A glutamate projects from a beta strand of our target, with an arginine two places before it and a small greasy patch alongside, where the strand meets a helix. The protein is a MoaD/ThiS family member from a Verrucomicrobiota bacterium, and the binder is a nanobody, numbered here straight along its chain.

The target: MTVRLQYFSHLKGLRGPDRVELPEGATVAELLEAVFTAVPPLRNWDRHLLVAVGEAYADRNAVLRANDLVSLMPPVQGG

The starting nanobody: QVQLVESGGGLVQAGGSLRLSCAASGRAFSRLSSGWFRQAPGKEREIVGAIESSGDSPYYADSVRGRVTISRDYAQNTVYLQMNSLKPEDTAVYYCAAFIAVFLGDGILEPPTGYWGQGTQVTVSS

All the structures and binding outcomes we discuss are computed, and none is measured.

That glutamate is the target's Glu21. The binder's CDR3 lies along its strand, pairing backbone to backbone, and also reaches the target's helix at Ala34, Thr37 and Ala38. Each trial changes the best design so far, which we call the template. At first, that is the starting nanobody.

We begin with S33T, I100M and F103L, and the prediction comes back worse than the template. In the template, the binder's Ser33 in CDR1 grazes the target's Glu21, while in CDR3, Ile100 rests on the target's Leu22 and Phe103 lies against its Arg19 and Glu21. The variant has no reliable placement, so we cannot read its contacts or single out a cause.

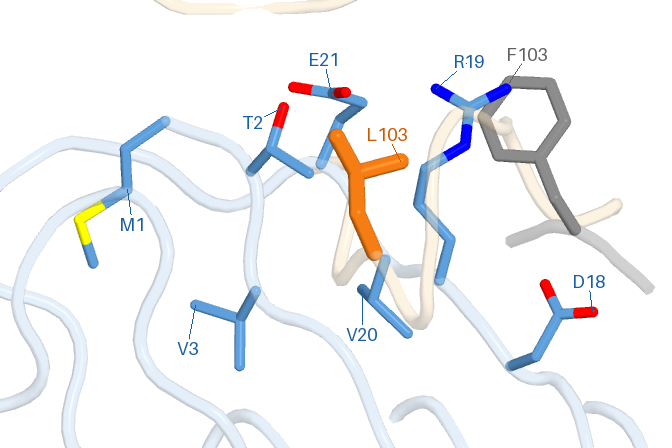
F103L laid onto the template's pose near the target's Asp18, Arg19 and Glu21, with the old side chain gray, the new one orange and the target blue. Here and below, any dashes link polar atoms that lie close in one sampled model; a bond that most other predictions lack is treated as absent in the text.

Set F103L and G105P against the template, and the predicted advantage goes to the template. The binder's Phe103 makes backbone hydrogen bonds with the target's Asp18 and Arg19, and Gly105 bonds through its backbone to Asp18. Proline stiffens a loop and lacks a backbone NH, but with the pose uncertain, we cannot say that matters here.

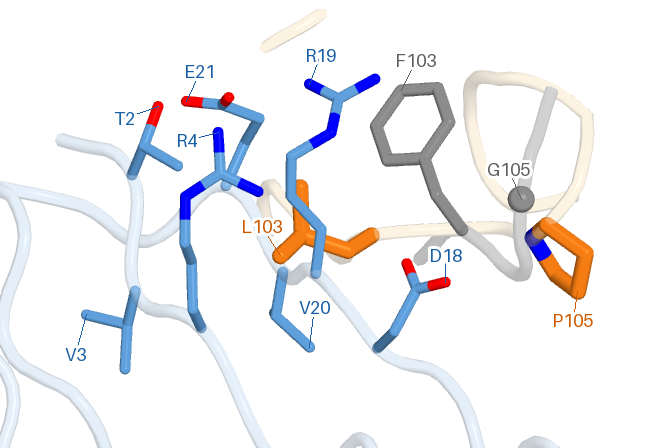
F103L and G105P overlaid on the template's pose, beside the target's Asp18 to Glu21.

Introduce F103L, G105D and L109F, and what you get is a decline in predicted binding. Aspartate at binder position 105 could bring negative charge near the target's Asp18, and phenylalanine enlarges a CDR3 residue that only brushes its Pro17, Ala38 and Val39. Repulsion and crowding are guesses, as no clear pose emerges.

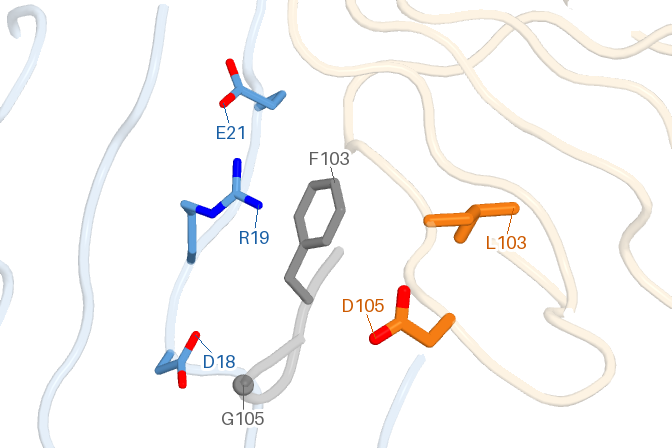
F103L and G105D on the template's pose, with the target's Asp18, Arg19 and Glu21.

Next come E110Y and P112V, both in CDR3, and they compute as worse. The binder's Glu110 has no lasting contact in the template, while Pro112 sits on the target's Ala34, Thr37 and Ala38. Valine is a reasonable match for that surface, and the unsettled variant leaves the loss unexplained.

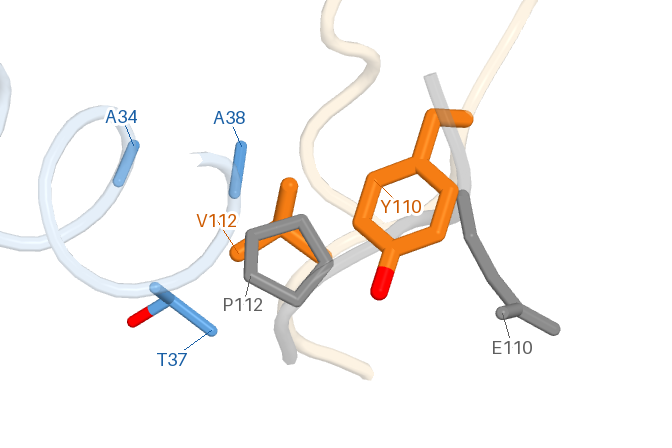
P112V and E110Y with the target's Ala34, Thr37 and Ala38.

Between I100L with A101I and the template, the prediction favors the template. The binder's Ala101 lies against the target's Glu21 and pairs with its backbone. A branched isoleucine may be too bulky there, or leucine may fit the target's Leu22 less well than Ile100 does. There is no dependable pose to decide.

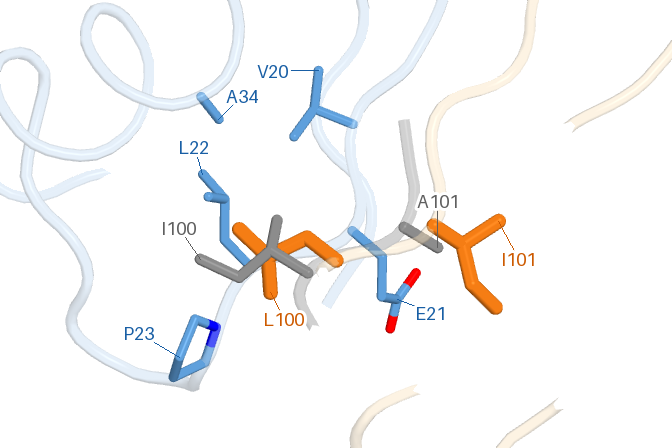
I100L and A101I with the target's Val20 to Pro23 and Ala34.

Bring in V102N and F103Y, and expected binding falls. The binder's Val102 nestles among the target's Pro17, Val20 and Ala38, all nonpolar. Asparagine would plausibly give up water there with little in return, though the pose is unresolved and the added hydroxyl at 103 could also contribute.

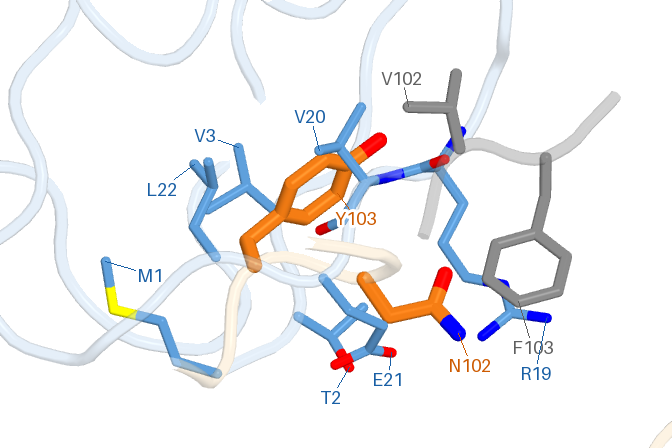
V102N and F103Y laid onto the template's pose, near the target's Arg19 to Leu22.

For F103T with L109F, the computed result is worse. Threonine offers much less surface than the binder's Phe103 lays on the target's Arg19 and Glu21, while position 109 grows at the rim of the site. The variant cannot be placed with confidence, so neither effect is established.

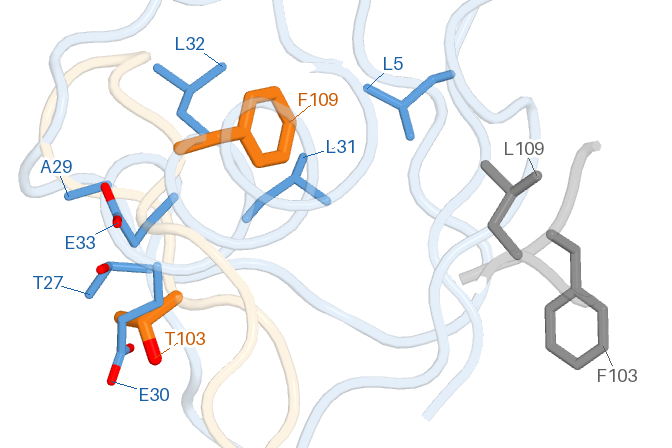
L109F and F103T overlaid on the template's pose, with target residues including Leu5 and Ala29 to Glu33.

F103W and P112E versus the template: the template leads in predicted binding. Glutamate puts a charge where the binder's Pro112 meets the target's Ala34, Thr37 and Ala38, which offer no countercharge. That may be costly, as may the larger ring at 103, but no firm pose confirms either.

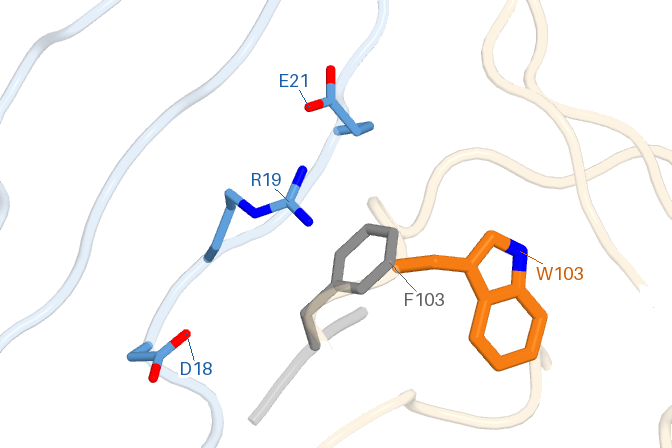
F103W on the template's pose, beside the target's Asp18, Arg19 and Glu21.

Make the changes E52S and F103R, and modelled binding weakens. Serine removes the charge of the binder's Glu52, in CDR2, from beside the target's Glu21, but offers less to pack with. Arginine at 103 could meet either the target's Glu21 or its like-charged Arg19. With the placement in doubt, we cannot weigh these effects.

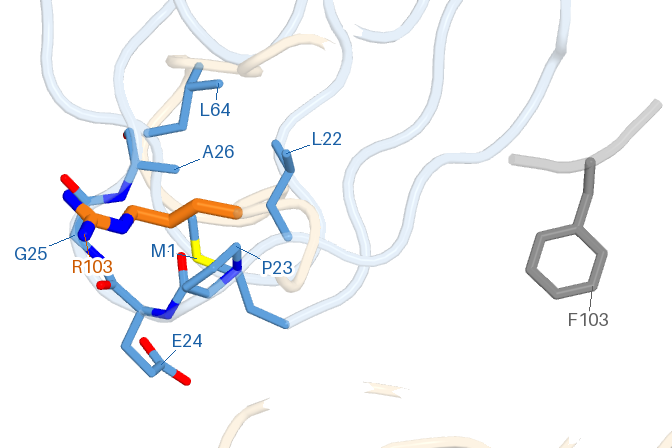
F103R laid onto the template's pose, with the target's Met1, Leu22 to Ala26 and Leu64.

A101K, F103W and P112S together are predicted to be worse. Lysine at binder position 101 might pair with the target's Glu21, yet it is far longer than alanine, and serine at 112 brings less nonpolar surface to the target's helix. No trustworthy pose shows a salt bridge forming.

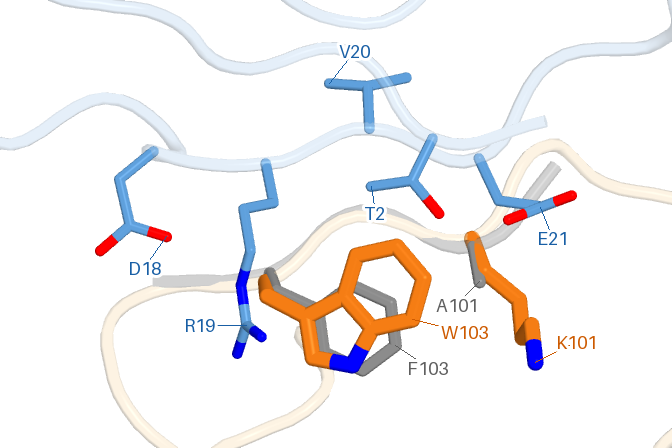
F103W and A101K with the target's Thr2 and Asp18 to Glu21.

Compare I100E and L104M with the template, and the template wins the prediction. The binder's Ile100 covers the target's Leu22, and Leu104 leans on its Arg15. Methionine is a mild swap, so I suspect the charge facing Leu22, although the changes come together and the variant finds no definite pose.

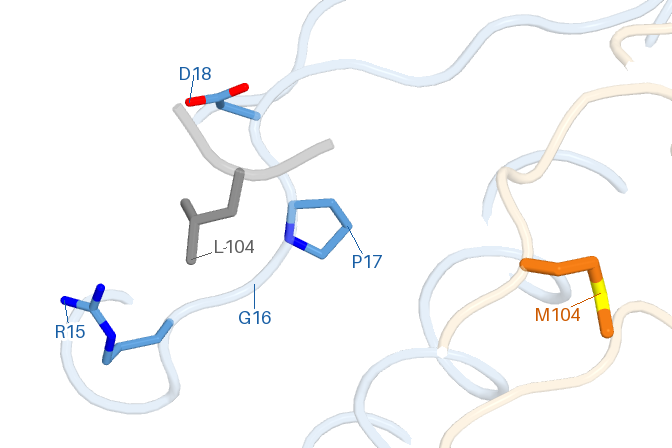
L104M overlaid on the template's pose, near the target's Arg15 to Asp18.

With I100R, A101I and L109R, you get a drop in expected binding. Arginines replace binder residues that touch the target's Leu22 and skim its Pro17, Ala38 and Val39, and position 101 again gains bulk. Charge seems ill suited to these nonpolar neighbors, but the pose is too uncertain to check.

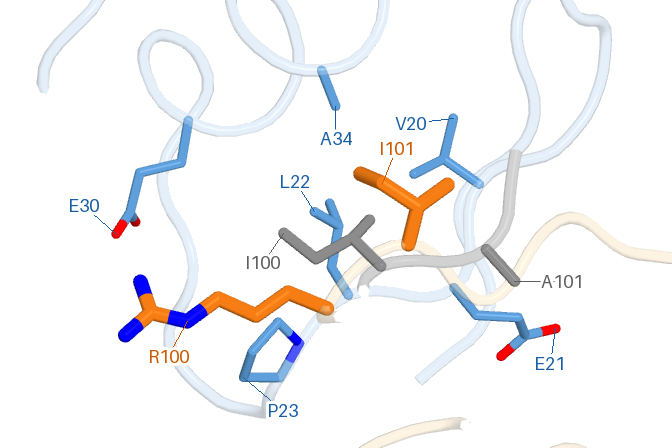
I100R and A101I on the template's pose, with the target's Val20 to Pro23, Glu30 and Ala34.

G105T with L109I also computes as worse than the template. Both add branching close to the CDR3 backbone, where the binder's Gly105 bonds to the target's Asp18 and Leu109 lightly meets its Ala38. The variant's position is ambiguous, and the contacts give no explanation.

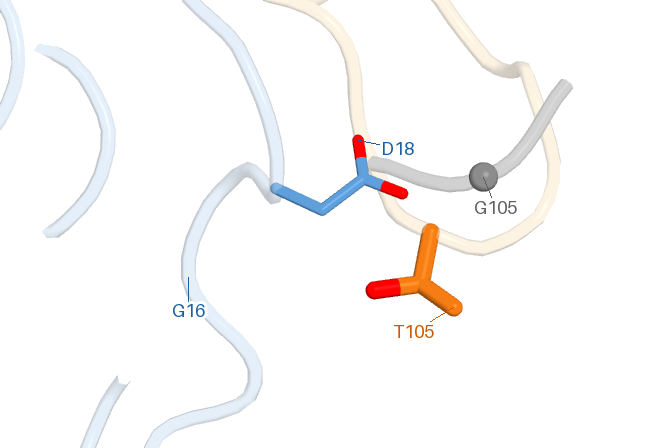
G105T with the target's Gly16 and Asp18.

Put L32F and L104V against the template, and the template holds the predicted advantage. The binder's Leu32, in CDR1, has no persistent target contact, while shortening Leu104 might cost its reach to the target's Arg15. Without a credible pose, that remains a conjecture.

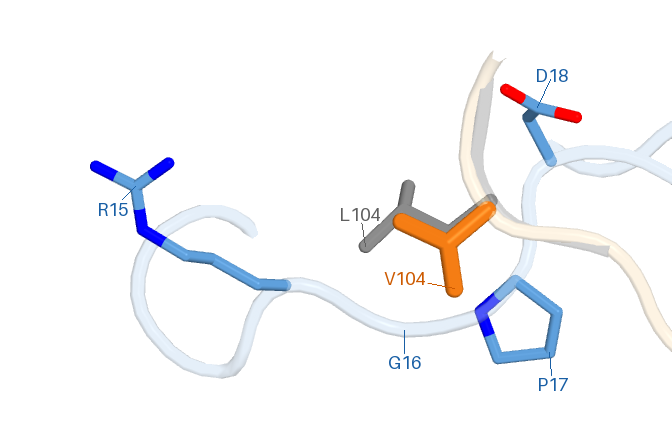
L104V with the target's Arg15 to Asp18.

Introduce G105P and P112V, and what you get is a large improvement in predicted binding. The binder's Pro105 gives up glycine's hydrogen bond to the target's Asp18 and settles against its Arg15 and Gly16. Val112 keeps the contacts with the target's Ala34, Thr37 and Ala38. Elsewhere, the binder's Val102 now reaches the target's Ala34, and Arg31 bonds to the backbone of its Glu24.

Perhaps stiffening one part of CDR3 while freeing another seats the loop better. Each change appeared earlier in a losing pair, so neither earns the credit alone. Both go forward in the new template.

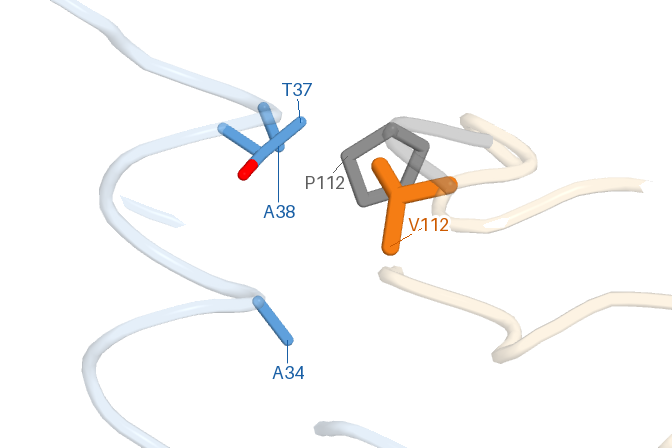
P112V with the target's Ala34, Thr37 and Ala38.

On that template we try E52L, F103L and E110Y, and the prediction is better. The binder's Leu52 still lies against the target's Glu21, but without the like charge, which plausibly helps. Next door, the binder's Ser53 gains a hydrogen bond to the backbone of the target's Met1, and Ser54 touches Met1 and bonds through its backbone to Glu21.

The binder's Leu103 preserves the backbone pairing with the target's Asp18 and Arg19 and the packing on Arg19. Tyr110 rests on the target's Ala38, as Glu110 does in this template, while Val112 lets go of it. F103L and E110Y both appeared in losing variants, so their company seems to matter. All three changes carry forward.

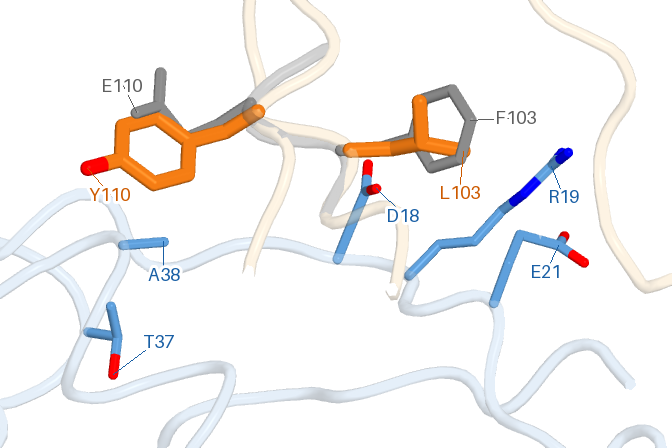
F103L and E110Y with the target's Asp18, Arg19, Glu21, Thr37 and Ala38.

R31P, I100P and A101G versus the updated template: a large predicted advantage to the template. There, the binder's Arg31 in CDR1 touches the target's Pro23, Ile100 covers its Leu22 and Pro23, and Ala101 pairs with Glu21. Proline and glycine both make poor strand residues, so they may undo that pairing, but the variant has no secure pose to show it.

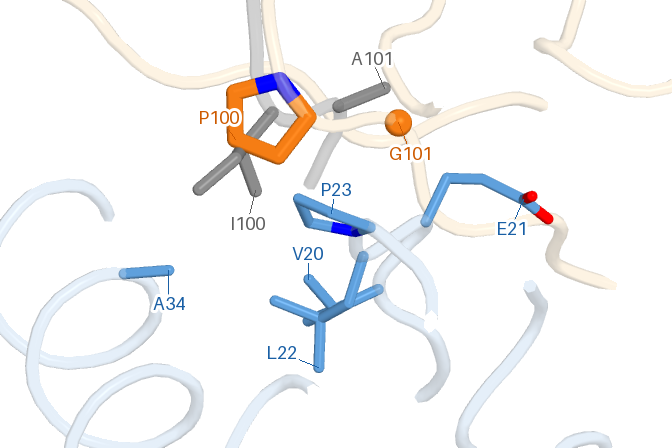
I100P and A101G laid onto the template's pose, with the target's Val20 to Pro23 and Ala34.

The best design overall therefore carries E52L, F103L, G105P, E110Y and P112V. Its modelled interface is confident, and its predicted binding is far better than the starting nanobody's.

The final nanobody: QVQLVESGGGLVQAGGSLRLSCAASGRAFSRLSSGWFRQAPGKEREIVGAILSSGDSPYYADSVRGRVTISRDYAQNTVYLQMNSLKPEDTAVYYCAAFIAVLLPDGILYPVTGYWGQGTQVTVSS

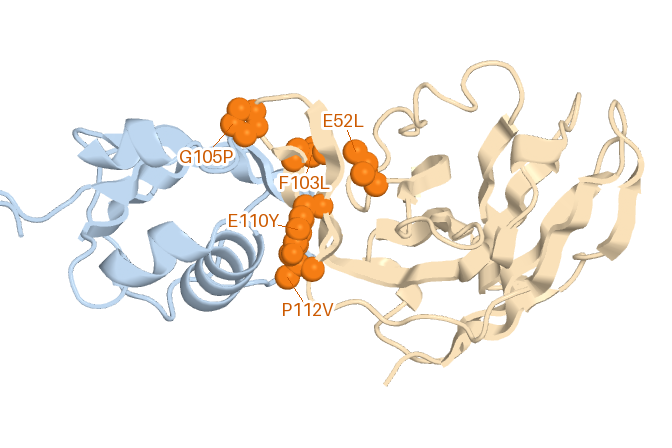
The whole final complex, with the target pale blue, the binder pale orange and the side chains that differ from the start as orange spheres.

So what does this target want? The predictions favor a CDR3 that pairs with its strand, through binder positions 101 and 103, and lays nonpolar side chains around it. That means Ile100 on the target's Leu22 and Pro23, a small Ala101 at its Glu21, Val102 between strand and helix, and Leu103 on its Arg19. The binder's Leu104 and Pro105 cover the target's Arg15 to Pro17 loop, while Tyr110 and Val112 cover the helix.

In CDR2, they favor an uncharged leucine at 52 beside the target's Glu21, serines at 53 and 54 to hydrogen bond with that glutamate, and Asp56 to form a salt bridge with the target's Arg19.

They lean against charged or polar groups at binder positions 100, 102 and 112, bulk at 101, and proline or glycine at the start of the paired strand, though none of these was tested alone. And they favor judging changes in combination, because most of those in the best design also turn up in variants predicted to be worse.